Side-chain changes in a nanobody modelled against a YCII-related protein

A surface that mixes charged side chains with small nonpolar patches is an awkward one to bind, because a partner must cover the hydrocarbon without leaving polar groups buried and unpaired. A site spanning helices and a strand of a bacterial YCII-related domain-containing protein posed this problem for a nanobody. Nothing was measured in the laboratory; every structure and outcome was computed.

Target sequence: MLHVVIAHDGTAPGTFERRMKIRPDHMAQGEKMMDAGQFLFGGAIIDGAGKLAGGVLIVDFDSREEIDEWLQEEPYILHKVWDRVEVHPFLVPPQFLSLLPKYAEVSV

Starting nanobody: QLQLVESGGGLVQAGGSMRLSCAASGTTSKNTVGWHRQAPGKQRELVAKIYKEDPWYDDSVKGRFTISRDNTKNTVYLQMNSLKVEDTAVYYCAALVSKYTVRFYWGQGTQVTVSS

Co-folded model of the target and the binder:
Amino acid sequence: MLHVVIAHDGTAPGTFERRMKIRPDHMAQGEKMMDAGQFLFGGAIIDGAGKLAGGVLIVDFDSREEIDEWLQEEPYILHKVWDRVEVHPFLVPPQFLSLLPKYAEVSV
Amino acid sequence: QLQLVESGGGLVQAGGSMRLSCAASGTTSKNTVGWHRQAPGKQRELVAKIYKEDPWYDDSVKGRFTISRDNTKNTVYLQMNSLKVEDTAVYYCAALVSKYTVRFYWGQGTQVTVSS
Repeated sequence: MLHVVIAHDGTAPGTFERRMKIRPDHMAQGEKMMDAGQFLFGGAIIDGAGKLAGGVLIVDFDSREEIDEWLQEEPYILHKVWDRVEVHPFLVPPQFLSLLPKYAEVSV
Repeated sequence: QLQLVESGGGLVQAGGSMRLSCAASGTTSKNTVGWHRQAPGKQRELVAKIYKEDPWYDDSVKGRFTISRDNTKNTVYLQMNSLKVEDTAVYYCAALVSKYTVRFYWGQGTQVTVSS
């Protein structure tokens, strides 16, 4: 099941420093999800000054419960780097779906 | 709405021990529950958390603090041993809810003061 996750960094003082401290844990979580086929695409949100301010992830889990399990352990959520997180069911039109590695046409 | 109440804080001598409790108004068995602390003039920071039966500790407290949960009482505990003056802070319990919205529910905090 495809979902889009839209996360925004907090604006409290020290949040960016905390992002940099926690980033290795966040990246390790992302790598596990990529290896499991659960994290298909994403990037950082950049603010008007060019500073990292959030993230967008296209995720693919078998259920919402599996998404909840990830969110319960996501380092940026737990350490309050991400202050606001939205999770929405997500539809990728067929013409774009083949651009995702998991759904790329298999050569047989 | 989920409510959290901390208890067990107070004054303790350096090297002493203290146990904090976080009682929830409903089940948190599927939630990460964490202890955050805020020293004067510092940021509130996560020091320990538990998800299901899997604990995590910040390096500053590893080997001294133990987090545990009793799902039959909807309560999470923080056992703090070998306390240092640097552990002085307001300690907040927080539960992460992600089922319909992603948000933290916070307790009001409990003061822990470690005297030399």

Residues were numbered sequentially along each chain, not by an antibody scheme. All changes were in the nanobody, and each mutant was built from and compared with the best design so far, called the working design.

The first mutant, S98R/V102A, altered CDR3. Ser98 had hydrogen-bonded to target Arg64 and Gln72 and rested on Leu71, while Val102 lay against target Ile77 and Val85. The mutant scored far below the starting design and could not be placed confidently on the target. Crowding by arginine or the loss of valine's nonpolar surface could have been responsible.

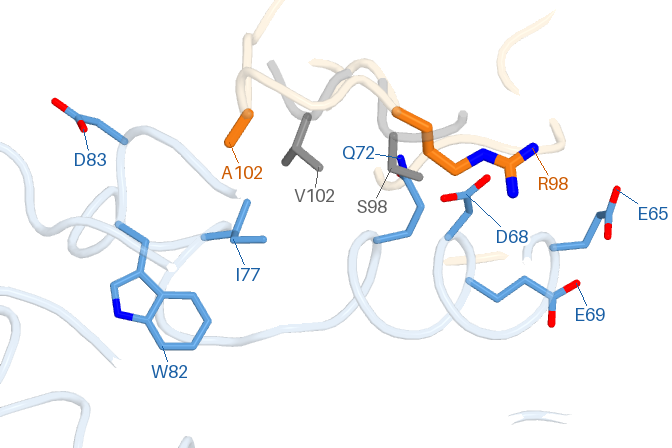
S98R/V102A is shown near target Asp68, Gln72 and Ile77, with old side chains gray, new ones orange and target residues blue. Dashes in these pictures mark polar contacts in a single prediction; the description keeps to bonds found in a majority of the models.

In T32N/Y51R, the changes fell on CDR1 Thr32, which hydrogen-bonded to target Gln72 and touched Leu78, and CDR2 Tyr51, which covered target Glu69, Gln72 and Glu73. Predicted binding was about the same, and the starting design was retained. Asn32 lost a hydrogen bond to target Gln72, whereas Arg51 formed salt bridges with both glutamates, so a loss and a gain may have cancelled.

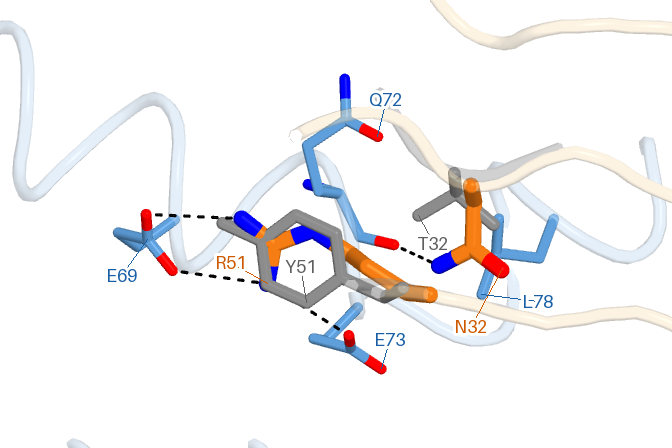
T32N/Y51R is shown with target Glu69, Gln72, Glu73 and Leu78.

K99G/Y100S replaced two CDR3 residues: Lys99, which grazed target Arg64 and Asp68, and Tyr100, which had no lasting contact. This mutant was predicted to bind more tightly and became the working design. The Gly99 backbone hydrogen-bonded to target Arg64, taking over from Ser98, and Ser100 and Val102 paired backbone to backbone with target Val87 and Val85. Smaller residues probably let the loop lie along the target strand.

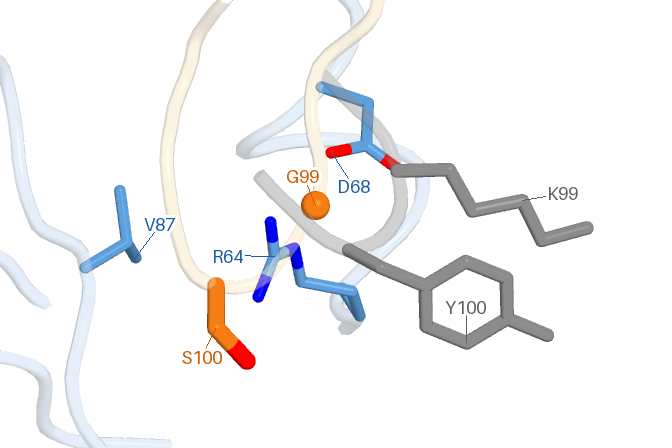
K99G/Y100S is shown with target Arg64, Asp68 and Val87.

Ser98 now hydrogen-bonded to target Asp68 and Gln72 and touched Leu71, and Ser100 paired with target Val87. Changing both, in S98D/S100R, gave a mutant that scored far below the working design. No reliable arrangement emerged. Repulsion between Asp98 and target Asp68 was plausible, as was disruption of the strand pairing by Arg100.

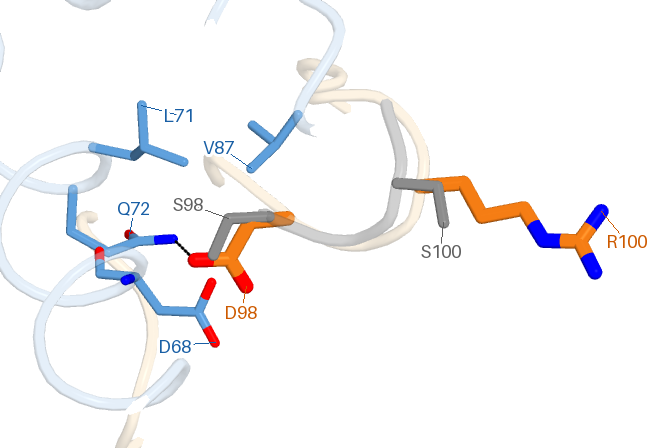
S98D/S100R is shown with target Asp68, Leu71, Gln72 and Val87.

N31Y/F104W changed CDR1 Asn31, which brushed target Gln72, and CDR3 Phe104, which sat against target Ile77, Leu78 and Lys80. It scored above the working design and replaced it. Tyr31 settled onto target Gln72, while Trp104 kept the contacts with target Leu78 and Lys80 and hydrogen-bonded to the Ile77 backbone. Tryptophan offers a ring NH that phenylalanine lacks, although either change could have supplied the gain.

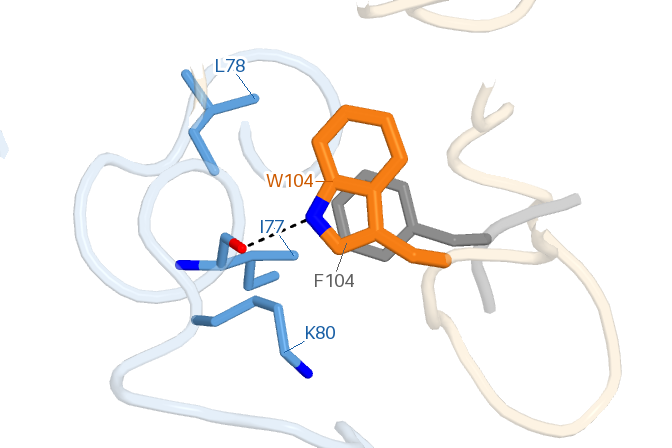
F104W is shown with target Ile77, Leu78 and Lys80.

Y31L then exchanged the tyrosine resting on target Gln72 for leucine. The mutant was predicted to bind far more weakly. Leu31 scarcely reached that glutamine, and nanobody Thr101 and Trp106 lost contact with target Arg84 and Lys80, respectively. A flat ring may have suited the glutamine better than a branched chain did.

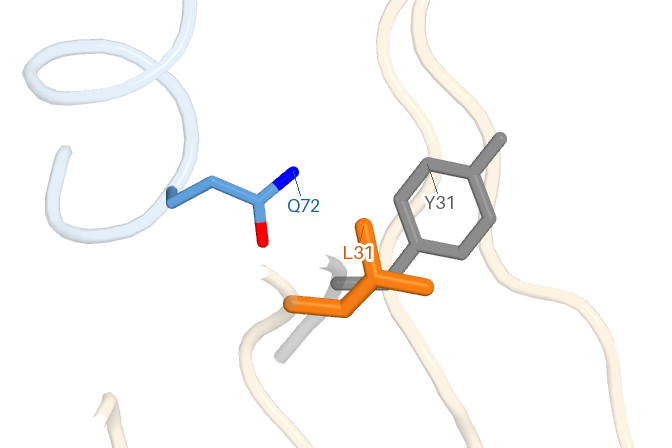
Y31L is shown with target Gln72.

In V102D/W104M, the outgoing valine had touched target Leu71 and paired with Val85, and the tryptophan had engaged target Ile77, Leu78 and Lys80. The result scored far below the working design, with no dependable model of the complex. Placing a carboxylate among nonpolar groups was probably costly, and methionine could not donate tryptophan's hydrogen bond.

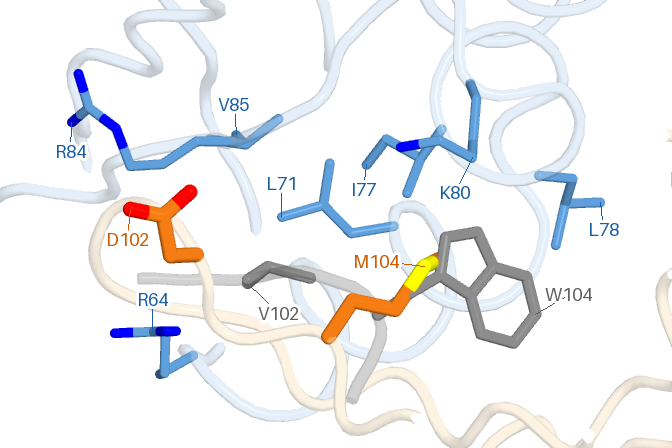
V102D/W104M is laid onto the earlier design's pose, near target Leu71, Ile77, Leu78, Lys80 and Val85.

T32Q/Y51W enlarged Thr32, a hydrogen-bond partner of target Gln72, and Tyr51, which lay on target Gln72 and Glu73. The prediction was for far weaker binding. Gln32 lost a hydrogen bond to target Gln72, and although Trp51 made one to target Glu73, nanobody Lys49 lost its salt bridge to that residue. The larger pair may have fitted poorly against the helix.

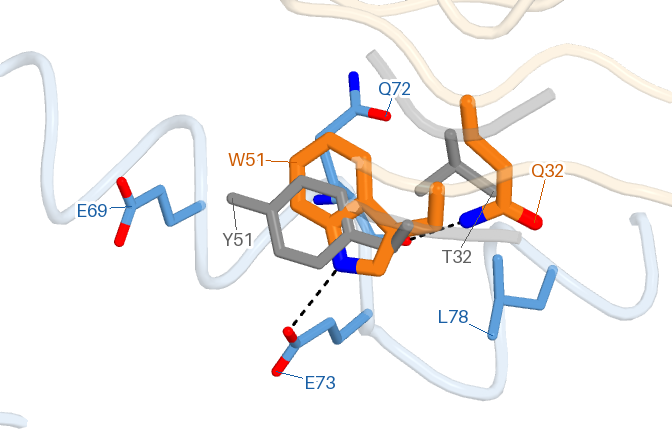
T32Q/Y51W is shown with target Glu69, Gln72, Glu73 and Leu78.

E53D shortened a CDR2 glutamate that had no persistent target contact. The mutant scored level with the working design and was not kept. Asp53 also stayed clear of the target, consistent with a mild change outside the interface.

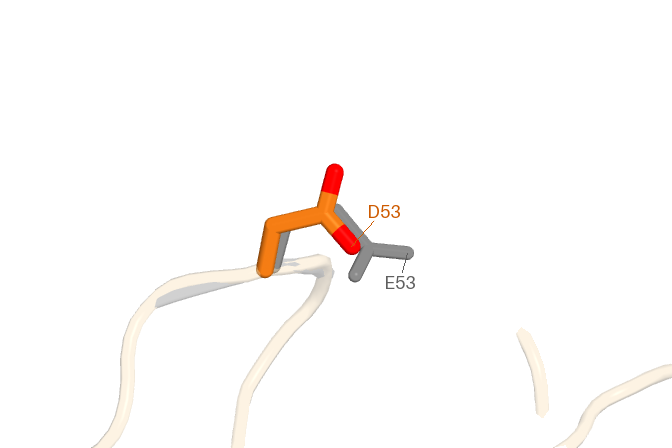
E53D is shown with no target residue near enough to draw.

T32V swapped the hydroxyl of Thr32, which hydrogen-bonded to target Gln72, for a methyl group. It was predicted to bind far more weakly. Val32 still touched the glutamine but made no hydrogen bonds to it. Because valine and threonine are nearly the same shape, the loss pointed to the hydroxyl.

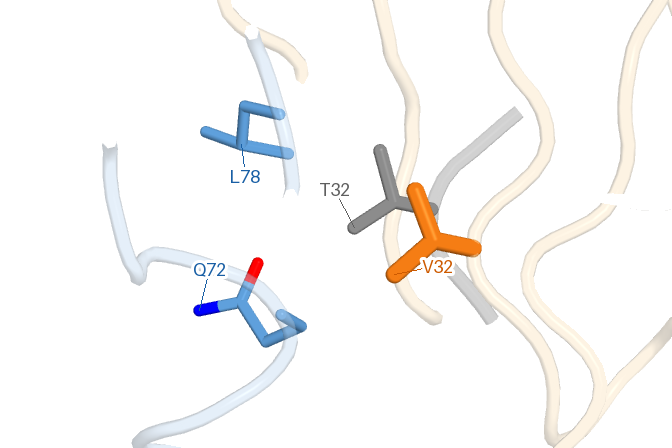
T32V is shown with target Gln72 and Leu78.

Y51N/W56Q put amides in place of two CDR2 rings, Tyr51 on target Gln72 and Glu73 and Trp56 on target His79. This mutant scored below the working design. Asn51 hydrogen-bonded to target Glu73 but no longer reached Gln72, and Gln56 found no steady partner. The new bond apparently did not repay the lost aromatic packing.

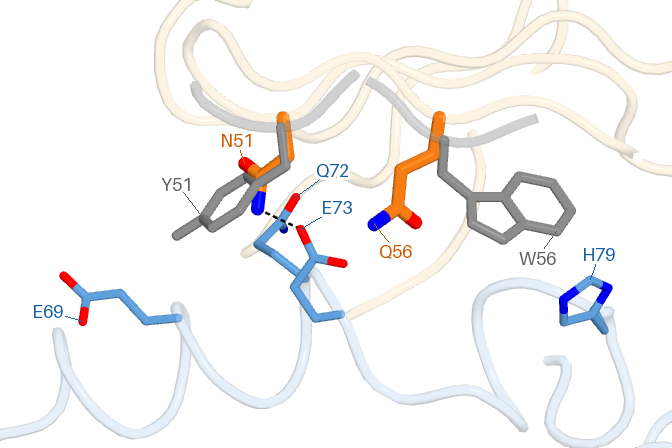
Y51N/W56Q is shown with target Glu69, Gln72, Glu73 and His79.

T101I altered a CDR3 threonine that leaned on target Arg84. Predicted to bind more tightly, the mutant became the working design. Ile101 spanned target Arg84 and Glu86, which project from the same face of the strand. It probably covered the hydrocarbon stems of these charged residues.

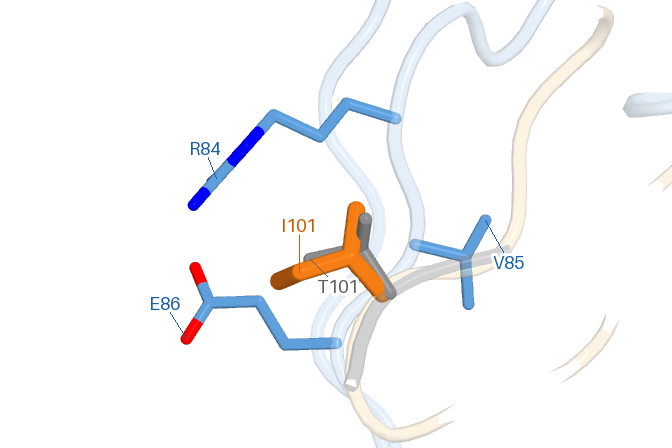
T101I is shown with target Arg84, Val85 and Glu86.

G99K returned lysine to the position whose backbone hydrogen-bonded to target Arg64. It scored below the working design. That bond survived, but neighbouring Ser98 traded its hydrogen bond to target Gln72 for one to Asp68. Glycine's conformational freedom may therefore have helped the loop to seat.

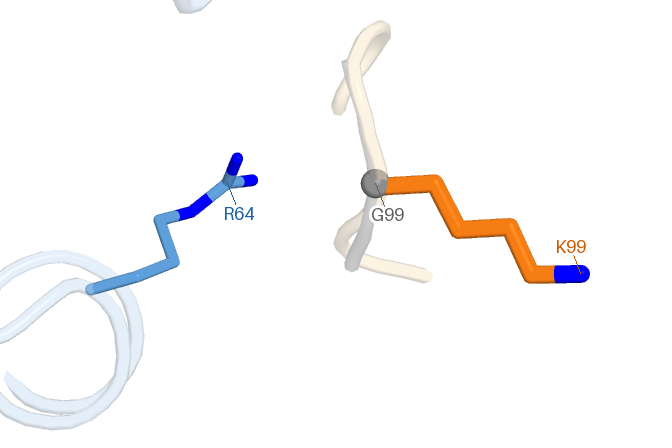
G99K is shown with target Arg64.

T28I/P55T involved CDR1 Thr28 and CDR2 Pro55, neither in sustained contact with the target. The mutant was predicted to bind far more weakly. The new residues made no steady contact either, so direct interactions did not explain the result. Nanobody Asp54 came close to the like-charged target Glu73, and Val102 left target Leu71, possibly reflecting altered loop shapes.

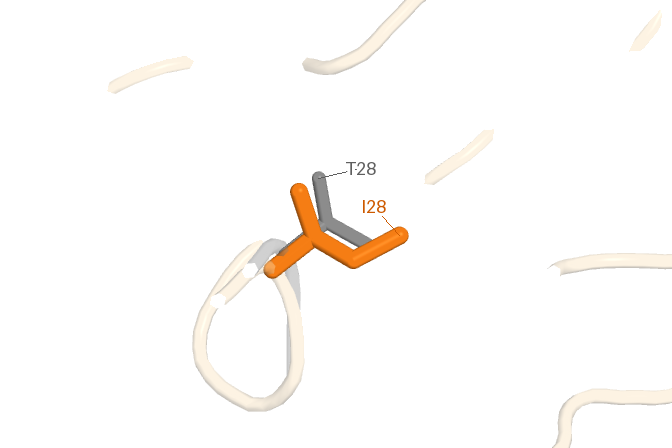
T28I is shown with no target residue near enough to draw.

T32N, this time alone, replaced the threonine hydrogen-bonded to target Gln72. It scored below the working design. Asn32 kept equivalent bonds, but framework Leu46 parted from target Leu78 and His79, and nanobody Lys49 from target Glu73. Accommodating the longer side chain may have shifted the nanobody.

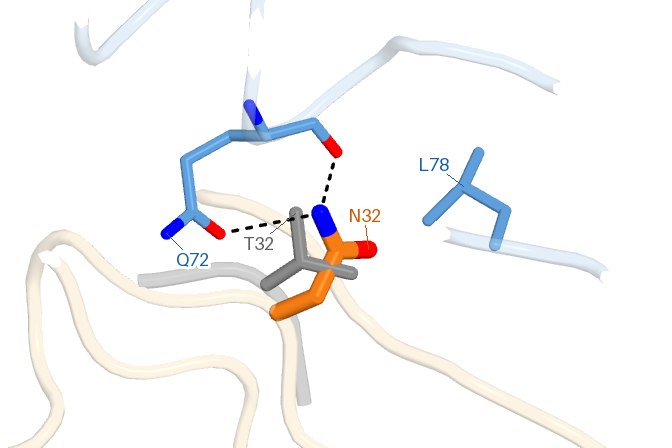
T32N is shown with target Gln72 and Leu78.

Y31T substituted threonine for Tyr31, which by then only skimmed target Gln72. The mutant was predicted to bind more weakly. Thr31 touched the glutamine just as lightly, so the contacts left the preference for tyrosine unexplained.

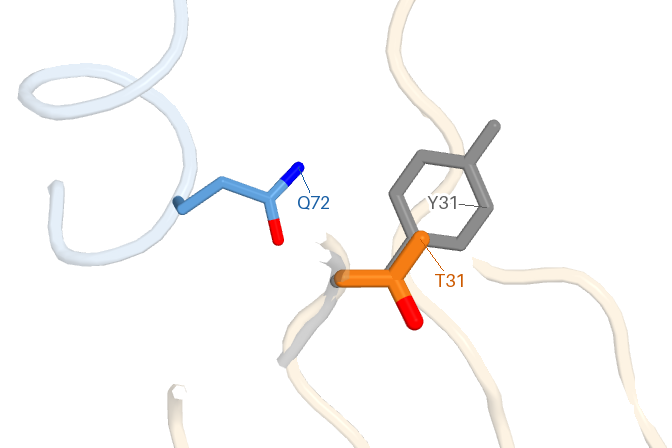
Y31T is shown with target Gln72.

The best design overall carried N31Y/K99G/Y100S/T101I/F104W. It scored far above the starting nanobody, and its interface was modelled with confidence.

Final nanobody: QLQLVESGGGLVQAGGSMRLSCAASGTTSKYTVGWHRQAPGKQRELVAKIYKEDPWYDDSVKGRFTISRDNTKNTVYLQMNSLKVEDTAVYYCAALVSGSIVRWYWGQGTQVTVSS

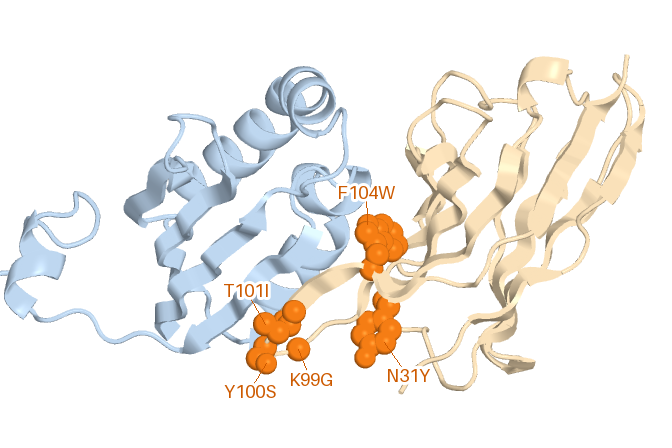
The final complex is shown with the target pale blue, the nanobody pale orange and side chains that differ from the start as orange spheres.

Along the target strand, the predictions favored a CDR3 able to pair its backbone with target Val85 and Val87. That loop had small residues at Ser98, Gly99 and Ser100, a nonpolar Ile101 across target Arg84 and Glu86, and Val102 against target Leu71. Further along, Trp104 offered packing on target Leu78 and a hydrogen bond to the Ile77 backbone, although it was never tested alone.

On the helical surface, the predictions favored a short hydroxyl-bearing side chain, Thr32, at target Gln72, with Tyr31 beside it. Nanobody Leu96 covered target Gln72 and Ile77, the rings of Tyr51 and Trp56 lay on target Glu73 and His79, and Lys49 and Lys52 met target Glu73 and Glu69. The predictions argued against valine or asparagine at nanobody position 32, leucine or threonine at 31, and lysine at 99. On the less certain evidence of paired changes, they also disfavored charges at 98, 100 or 102, removing both CDR2 rings, and altering Thr28 and Pro55 together.